# Which side chains suit a minibinder against a Bacteroidota pyrophosphokinase?

A tryptophan on a loop is the most distinctive residue of this site on 2-amino-4-hydroxy-6-hydroxymethyldihydropteridine pyrophosphokinase, a folate-pathway enzyme, here from Bacteroidota. An 84-residue minibinder gathers several side chains around that ring and lays its first helix across the neighbouring surface. Nothing here was measured: the structures and the binding outcomes are all computed predictions.

Target sequence: MASVFLLLGSNLGNREQFLTDAIGRIESEIAPVLQASSVYQTQSWGNEGQPDYLNQVVLIKVELPPADLLAKLLHIENDLGRERREKWGSRVIDLDILFYGDKIIDQPGLHIPHPRLHLRRFTLEPLAEIAPDFIHPTQKKSVLQLKNDLNDVLIVKKL

Starting binder: QLEPIRIRIRGNGVRVRLGDDSIPASLQTFEDQIYRDPEIEPLFLAALERATIEERGGDADIELFPRSRAELEAFADFFELEIQ

Modelled complex:
């Protein structure tokens, strides 16, 4: 069993409902959600016209290999988002693997830990709520330390 | 000389530009689309090692310099931008 942290995101439609639906699908198809952060809102500044994101981090424990887990997450994304209209537009739901235990995987299309998580307040705020002491396997810092070291000034609000 | 691809990151917004054409995206979508694409991600990371990058508190101005016409076309197709 590996501890896996997932980042959920939505900036299109009923965003809170899509997060709830994604958690339901994760629980029915992958594993029970052992912890979930609060939902966090990242403000769009409007310069580029993007809607605000909602983000949430969940903890699961799995036996699935990382590639199989990613395939299941992509399946859930596709089902919930069924008809993507624009590649670069707003997203109904995103599901990303942040950590898979202490594994380090760098393959095209599969990177664990998530390569940008330590640079993004929209990830570290929800992650630090539920896993402040978890050690990033390559940065060698706790999640809380990574959050406190952020240069990212983006406004992220707990809802 | 091949046209550079310009990426402007401001807050949660990103604009990718090639010549007179551009496309906006959210930062989260921009990162997800790149790092999930097994063909583009290696090209993008290699281009970043050659890029001009100015970063300030999460904001950034990035110029990518494609090394070949094929690489420029791959980026243009991926970002849905037209080559001038």
């Amino acid at each position: 069993m590996a501890s896996v942290f997932l980042l959920l995101g939505s900036n299109l439609g009923n965003r809170e409902q899509f997060l709830t639906d994604a958690i339901g699908r994760i629980e029915s198809e992958i594993a029970p959600v052992l912890q979930a952060s609060s939902v966090y809102q990242t403000q769009s500044w409007g310069n580029e016209g993007q809607p605000d994101y909602l983000n949430q981090v969940v903890l699961i424990k799995v036996e699935l290999p990382p590639a199989d887990l990613l395939a299941k997450l992509l399946h859930i994304e596709n089902d919930l988002g069924r008809e993507r209209r624009e590649k670069w537009g707003s997203r109904v739901i995103d599901l990303d693997i942040l950590f898979y235990g202490d594994k380090i995987i760098d393959q095209p299309g599969l990177h664990i830990p998530h390569p940008r998580l330590h640079l993004r307040r929209f990830t570290l705020e929800p992650l630090a709520e539920i896993a402040p002491d978890f050690i990033h396997p390559t940065q060698k810092k706790s999640v809380l330390q990574l959050k406190n070291d952020l240069n990212d000034v983006l406004i992220v609000k707990k809802l | 000389q091949l046209e550079p691809i310009r990426i402007r990151i401001r807050g949660n917004g990103v604009r990718v530009r090639l010549g007179d054409d551009s496309i906006p995206a959210s930062l989260q979508t921009f990162e997800d689309q790149i790092y999930r694409d097994p063909e583009i991600e290696p090209l993008f990371l290699a281009a970043l090692e050659r890029a001009t990058i100015e970063e300030r508190g999460g904001d950034a101005d990035i110029e990518l310099f494609p090394r070949s016409r094929a690489e420029l076309e791959a980026f243009a197709d991926f970002f849905e931008l037209e080559i001038q």

Each round mutates the reference, meaning the best binder so far, and is compared with it.

## The rim and the tryptophan loop

Round 1, p.Arg15Trp/p.Glu41Gln, ranks worse than the start. In the reference, Arg15 on strand 2 forms a salt bridge with target Glu48, while Glu41 on helix 2 rests against target His111 and hydrogen-bonds to it. Tryptophan cannot keep that salt bridge, but the variant has no reliable modelled placement, so its contacts are unknown.

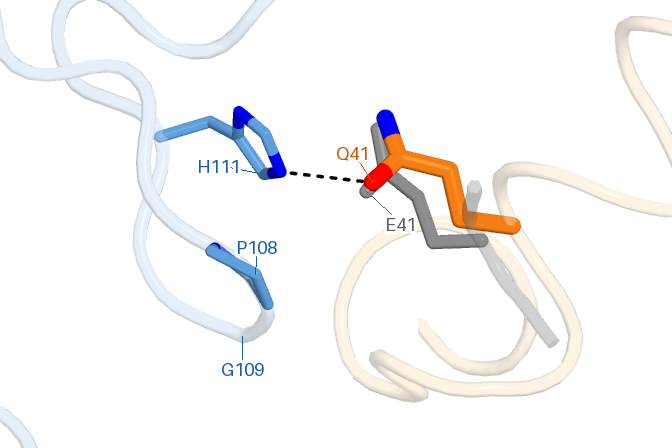
The p.Glu41Gln site near target Pro108, Gly109 and His111, with the old side chain gray, the new one orange and target residues blue. Each close-up shows one of several predicted models, with close polar atoms joined by dashes; the text goes by what most predictions agree on, which may be fewer bonds.

Round 2, p.Arg10Pro/p.Gln33Phe, brings a large predicted loss. Arg10 on strand 1 only grazes target Trp45, whereas Gln33 on helix 1 lies against target Lys87 and Trp88 and hydrogen-bonds to the Lys87 backbone. The variant cannot be placed with confidence. Proline may disrupt the strand, and a phenylalanine side chain cannot supply the hydrogen bond.

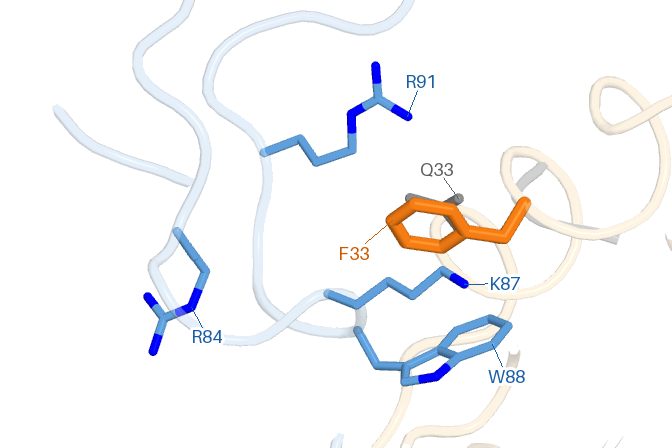
The p.Gln33Phe site beside target Arg84, Lys87, Trp88 and Arg91.

Round 3 takes p.Glu41Gln alone and ranks about the same. Gln41 gives up the hydrogen bond and hardly reaches target His111. That bond therefore seems dispensable, which suggests that round 1 suffered from Trp15 or from the combination.

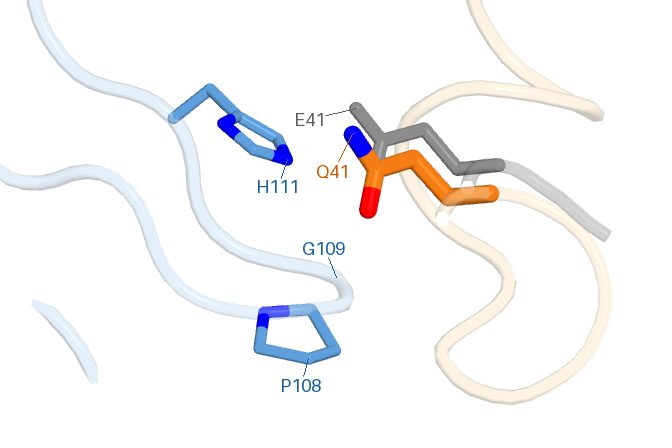
The p.Glu41Gln site with target Pro108, Gly109 and His111.

In round 4, p.Pro24Ile leaves predicted binding essentially unchanged. Pro24 on strand 3 skims target Glu48, Gln50 and Trp88, while isoleucine settles against Gln50. Greasy contact with this polar loop residue apparently adds little, and the start remains the reference.

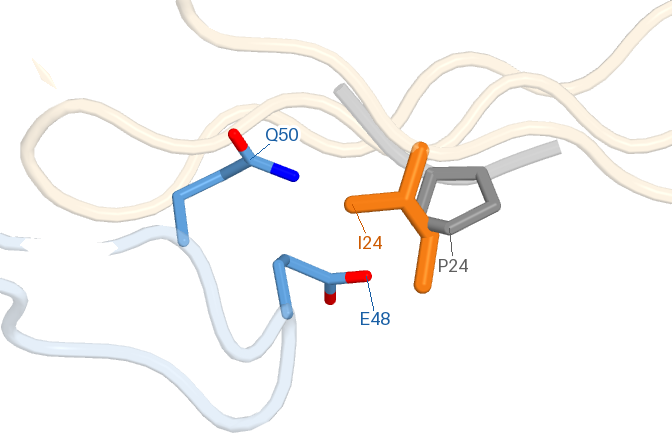
The p.Pro24Ile site near target Glu48 and Gln50.

## Helix 1 and the charged surface

Round 5, p.Phe30Asn/p.Glu31Asp, is predicted to impair binding. Phe30 only brushes target Trp88, but Glu31 forms salt bridges with target Arg116 and Arg120. No dependable complex emerges for the variant. The shorter acid may reach less well, or the helix may suffer, since both new residues are poorer helix formers.

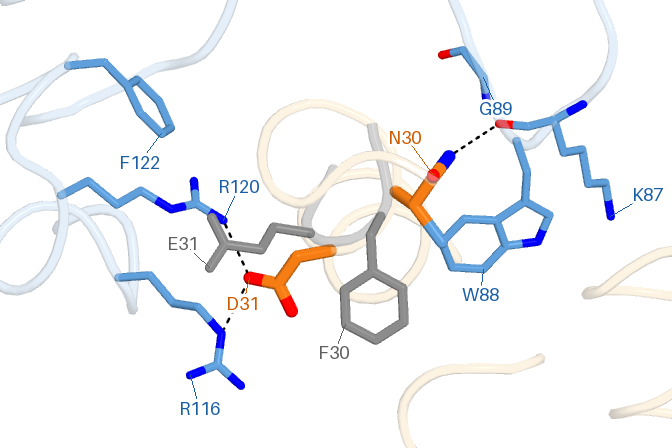
The p.Phe30Asn/p.Glu31Asp sites with target Trp88, Arg116, Arg120 and Phe122.

Round 6, p.Glu31Asp/p.Asp32Arg, is predicted to bind more tightly and becomes the reference. Binder Asp32 sat close to target Asp94 and Asp96, acid against acid. Arg32 forms salt bridges with both and with target Glu77, although it also approaches the positive target Arg91. Binder Asp31 keeps the bridge to Arg120 and still touches Arg116, without bridging to it.

Nearby, binder Arg36 loses its bridge to Glu77 but escapes the like charge of Arg91, and binder Thr29 loses contact with Arg91. Turning repulsion into attraction is a plausible explanation, though neither mutation is tested alone.

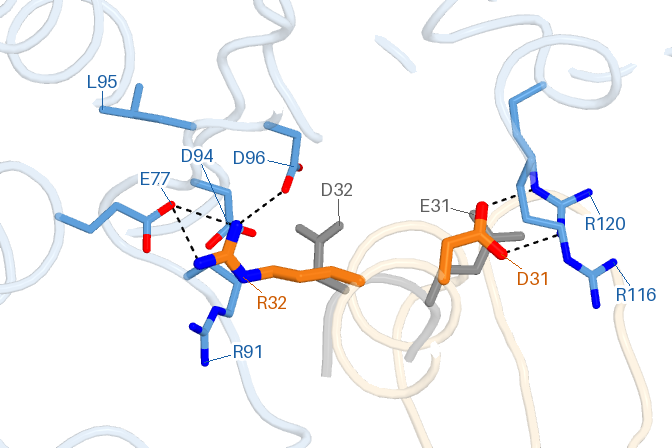
The p.Glu31Asp/p.Asp32Arg sites among target Glu77, Arg91, Asp94, Asp96, Arg116 and Arg120.

With p.Gln28Met, round 7 is less likely to bind, by the model. Gln28 on helix 1 sits against target Tyr53 and Phe122 and hydrogen-bonds to target Asn55. Methionine keeps the aromatic neighbours and reaches target Leu7 and Gly9, but drops the bond. The amide seems to be worth more than the extra packing.

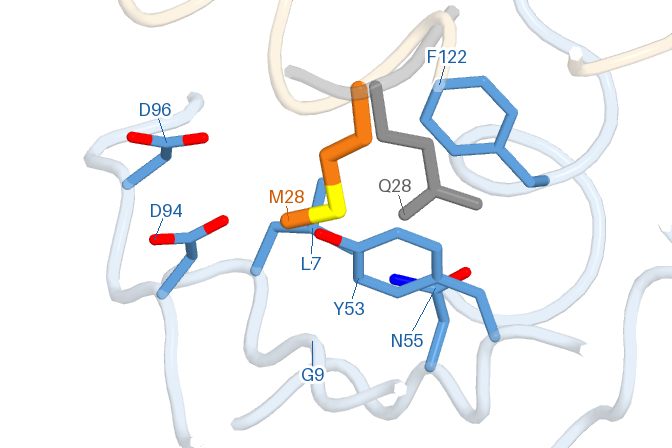
The p.Gln28Met site with target Leu7, Gly9, Tyr53, Asn55 and Phe122.

## Around target Trp88 and Tyr53

Round 8, p.Phe78Tyr, gives a predicted gain and is carried forward. At this helix 3 position, either residue lies against target Lys87 and Trp88 and makes backbone hydrogen bonds to them, so the local contacts do not explain the result. Elsewhere, binder Asp31 and Tyr35 pick up target His114, binder Glu41 bonds to the backbone of target Gly109, and binder Glu80 leaves Lys87. The binder may be seated a little differently.

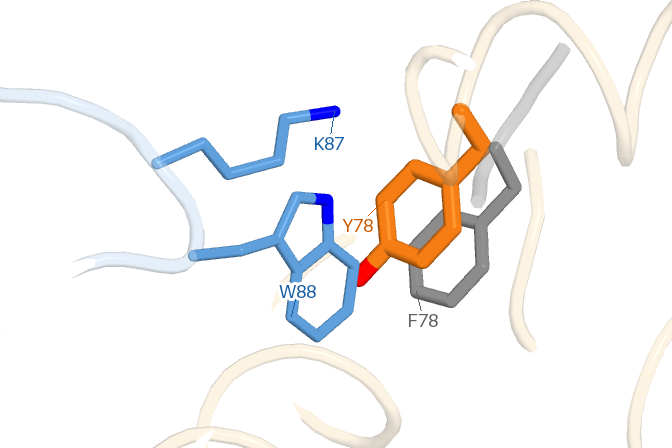
The p.Phe78Tyr site against target Lys87 and Trp88.

Round 9, p.Ser26Ala/p.Tyr78Phe, ranks far worse. Ser26 on strand 3 normally nestles against target Tyr53, and Tyr78 against the tryptophan loop. Each mutation removes a hydroxyl, and the second undoes round 8. Without a trustworthy structure, the size of the loss is unexplained.

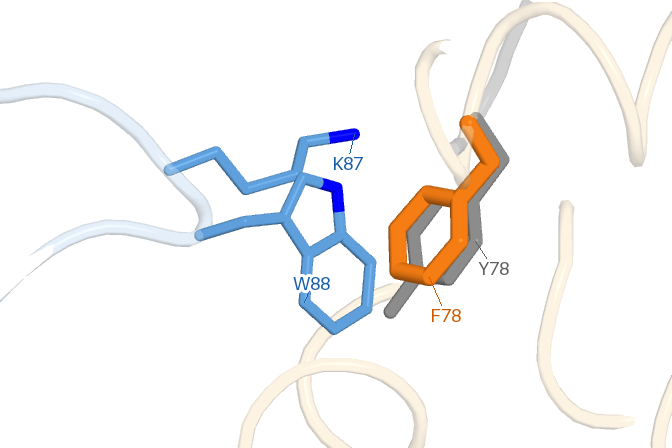
The p.Tyr78Phe site by target Lys87 and Trp88, with the variant overlaid on the earlier design's pose.

For round 10, p.Ser26Leu/p.Gln28Met, the prediction is much weaker binding. Both original residues touch target Tyr53, and the variant's position is uncertain. Methionine already cost the bond to target Asn55 in round 7, and leucine may also crowd the space that serine occupies.

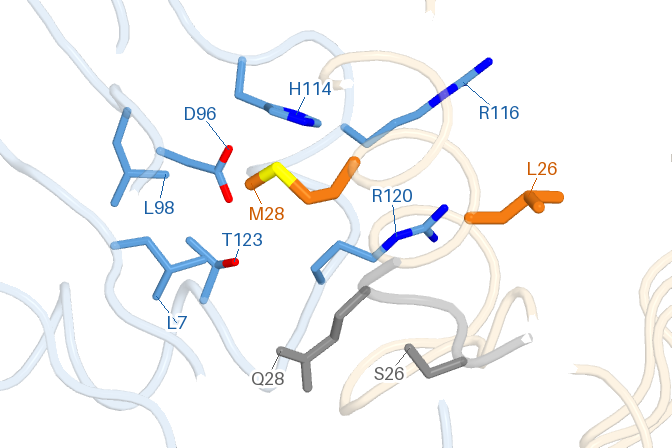
The p.Ser26Leu/p.Gln28Met variant laid onto the earlier pose, with target Leu7, Asp96, Leu98, His114, Arg116 and Arg120.

Round 11, p.Ile23Arg/p.Arg32Ile, is predicted to impair binding severely. In the reference, Ile23 on strand 3 leans on target Trp88, and Arg32 pairs with target Glu77, Asp94 and Asp96. The swap yields no convincing arrangement. It probably mismatches both places, putting charge into a hydrophobic contact and leaving the acids facing a hydrocarbon.

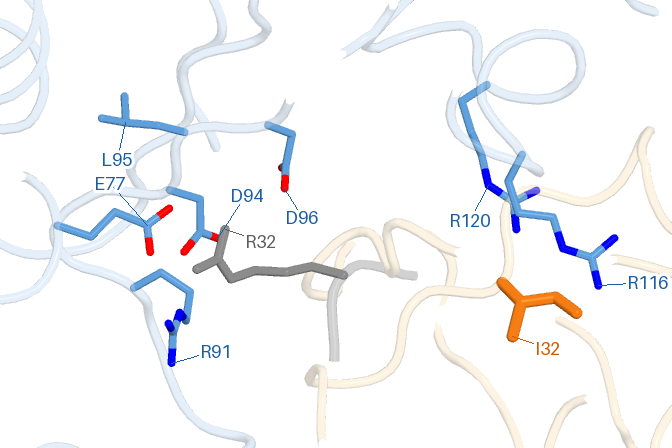
The p.Arg32Ile site near target Glu77, Arg91, Asp94 and Asp96, with the variant superimposed on the earlier pose.

Round 12, p.Gly13Thr/p.Tyr78Phe, is a predicted loss. Gly13 on strand 2 scarcely meets target Trp45, whereas threonine bonds to that residue's backbone and touches target Glu48. Phe78 keeps the contacts of Tyr78, and binder Gln33 and Glu80 gain contact with target Lys87. However, binder Ala25, Asp31 and Glu41 lose their links to target Trp88, His114 and Gly109, respectively. The new contacts may not repay those losses.

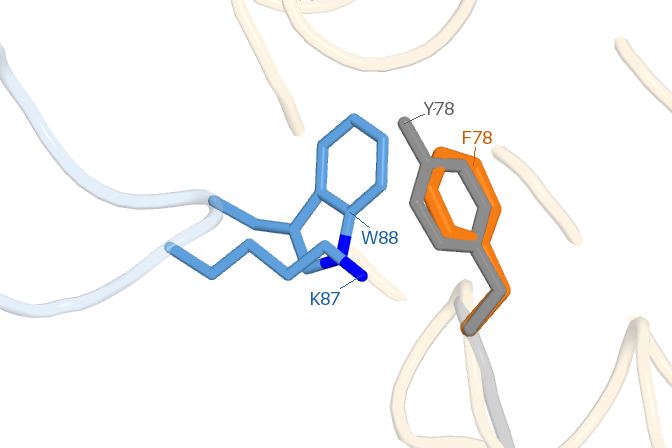
The p.Tyr78Phe site next to target Lys87 and Trp88.

Round 13, p.Gln28Arg/p.Tyr78Phe, is far less likely to bind, by the model. Arg28 keeps glutamine's partners, adds packing and a backbone hydrogen bond at target Leu7, and forms salt bridges with target Asp94 and Asp96. Phe78 holds its usual contacts, while binder Asp31 and Tyr35 lose target His114, and Tyr35 also loses target His111. Arginine's own contacts do not explain the drop. Burying a larger, charged group by acids that binder Arg32 already engages may be costly.

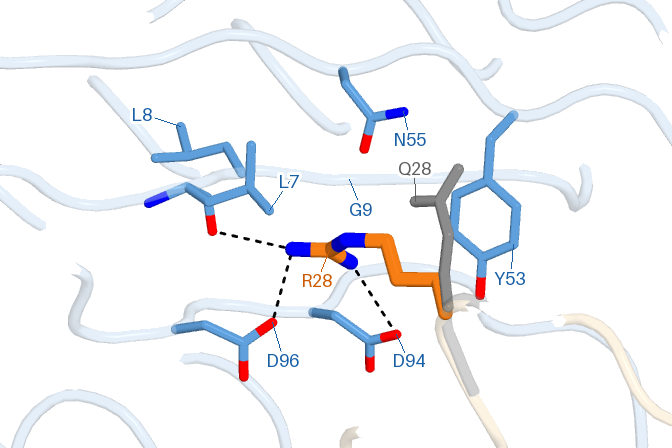
The p.Gln28Arg site among target Leu7, Tyr53, Asn55, Asp94 and Asp96.

## The histidine and proline patch

Round 14, p.Glu41Tyr/p.Tyr78Phe, ranks better, and both mutations enter the reference. Glu41 hydrogen-bonded to target Gly109 and His111. Tyr41 instead lies against target His111 and Pro115, ring-shaped side chains that suit an aromatic partner. The contacts at binder position 78 are unchanged.

Binder Tyr35 gains a hydrogen bond to target Asp96 while leaving target Arg116, and binder Gly57 makes a backbone hydrogen bond with target Val153. Binder Glu80 regains target Lys87, and binder Asp31 loses target His114. Packing by Tyr41 may contribute, given that round 8 favored Tyr78, but the predicted gain belongs to the pair.

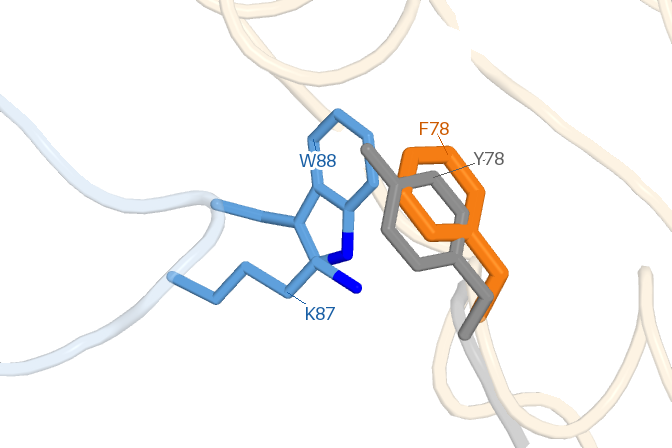
The p.Tyr78Phe site with target Lys87 and Trp88.

In round 15, p.Gln33Tyr/p.Arg36Phe produces a steep predicted loss. Tyr33 keeps the bond to the target Lys87 backbone and adds contacts, including a hydrogen bond to target Arg91. Further along helix 1, Phe36 trades arginine's salt bridge with target Asp96 for packing against target His111, His114 and Pro115. Binder Tyr35 loses both histidines and its Asp96 bond, and touches target Arg116 again. The new phenyl ring may be displacing it.

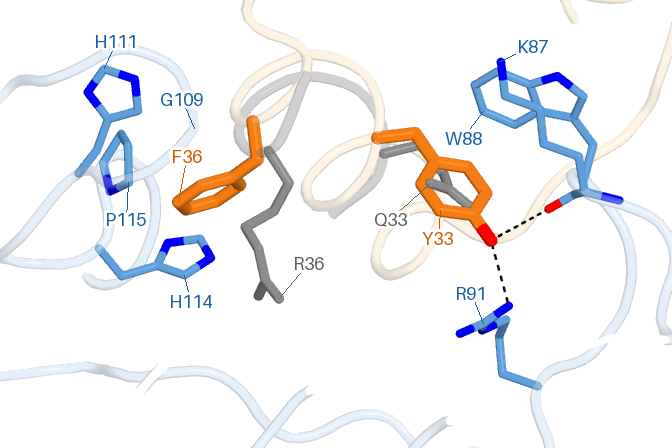
The p.Gln33Tyr/p.Arg36Phe sites with target Lys87, Trp88, Arg91, His111, His114 and Pro115.

## Strand 3 and its neighbours

Round 16, p.Gly11Asn/p.Ala25Val, is predicted to bind much more weakly. Binder loop position 11 stays at the fringe of target Trp45 and Leu154, now skimming Val153 too, and Val25 touches target Trp88 as alanine did. Binder Asn12 gains Trp45, but binder Ser26 loses target Tyr53 and binder Gly57 loses its bond to target Val153. A less flexible loop or a bulkier strand could be shifting the binder.

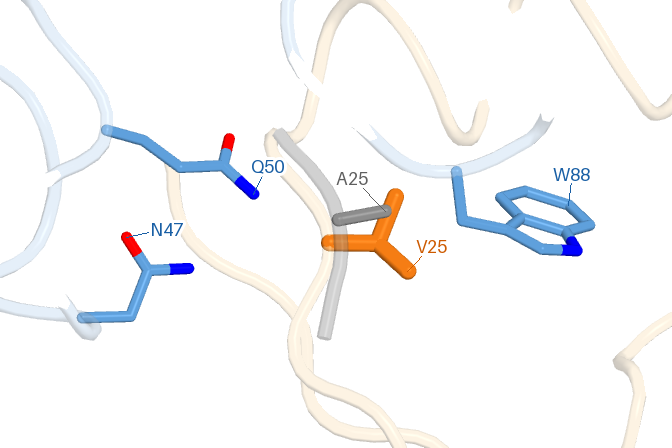
The p.Ala25Val site near target Asn47, Gln50 and Trp88.

Round 17, p.Ser26Tyr/p.Leu27Asp, ranks far below the reference. Tyr26 keeps serine's contacts with target Gln50 and Tyr53, reaches target Asn11 and bonds to the backbone of target Pro51. On helix 1, Asp27 exchanges leucine's packing against target Arg120 and Phe122 for a salt bridge to Arg120.

Binder Asp31 gains a bridge to target Arg116, and binder Gln33 touches target Lys87. Meanwhile, binder Tyr35, Gly57 and Phe78 lose hydrogen bonds to target Asp96, Val153 and Trp88, respectively. Added bulk, lost hydrophobic cover or both may be responsible.

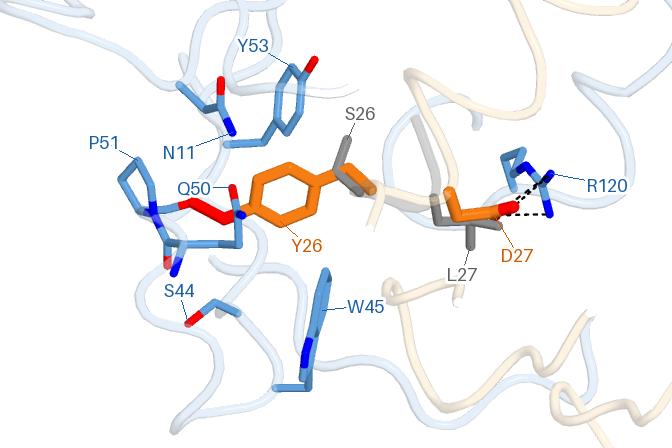
The p.Ser26Tyr/p.Leu27Asp sites with target Asn11, Gln50, Pro51, Tyr53 and Arg120.

## The whole interface

The best design overall comes from round 14. It carries p.Glu31Asp/p.Asp32Arg/p.Glu41Tyr, ranks far better than the start and has a confidently predicted interface.

Final binder: QLEPIRIRIRGNGVRVRLGDDSIPASLQTFDRQIYRDPEIYPLFLAALERATIEERGGDADIELFPRSRAELEAFADFFELEIQ

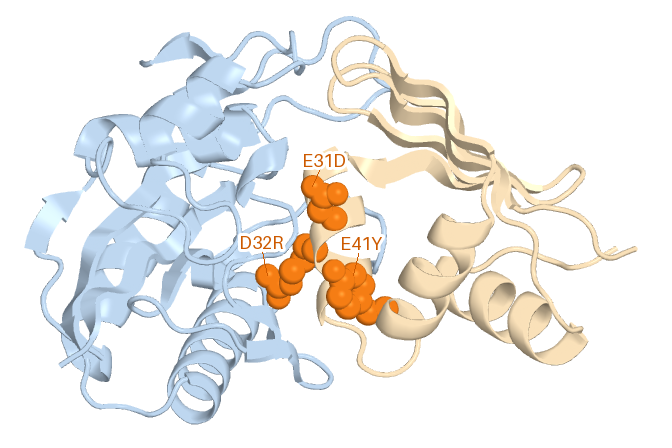
The final complex, with the target pale blue, the binder pale orange and side chains that differ from the start as orange spheres.

The predictions favor a binder whose first helix matches the target's charges: Arg32 facing target Glu77, Asp94 and Asp96, Arg36 also reaching Asp96, and an acid at position 31 facing target Arg120. Beside target Tyr53 and Phe122, they favor a small Ser26, a hydrophobic Leu27 and a neutral Gln28 that bonds to target Asn55. Binder Tyr35 and Tyr41 cover the histidine and proline patch. Binder Ile23, Ala25, Thr29, Gln33, Phe79 and an aromatic residue at 78 surround target Trp88. Tyrosine ranks better at 78 when changed alone, but is untested alongside Tyr41.

The predictions argue against methionine at binder position 28. Less certainly, because the evidence comes from paired mutations, they disfavor arginine at 23 or 28, an acidic or hydrophobic residue at 32, an acid at 27, extra bulk at 25 or 26, aromatics at 15, 33 or 36, and proline in strand 1. Added contacts alone are a poor guide, since several variants that make them while disturbing existing ones rank worse.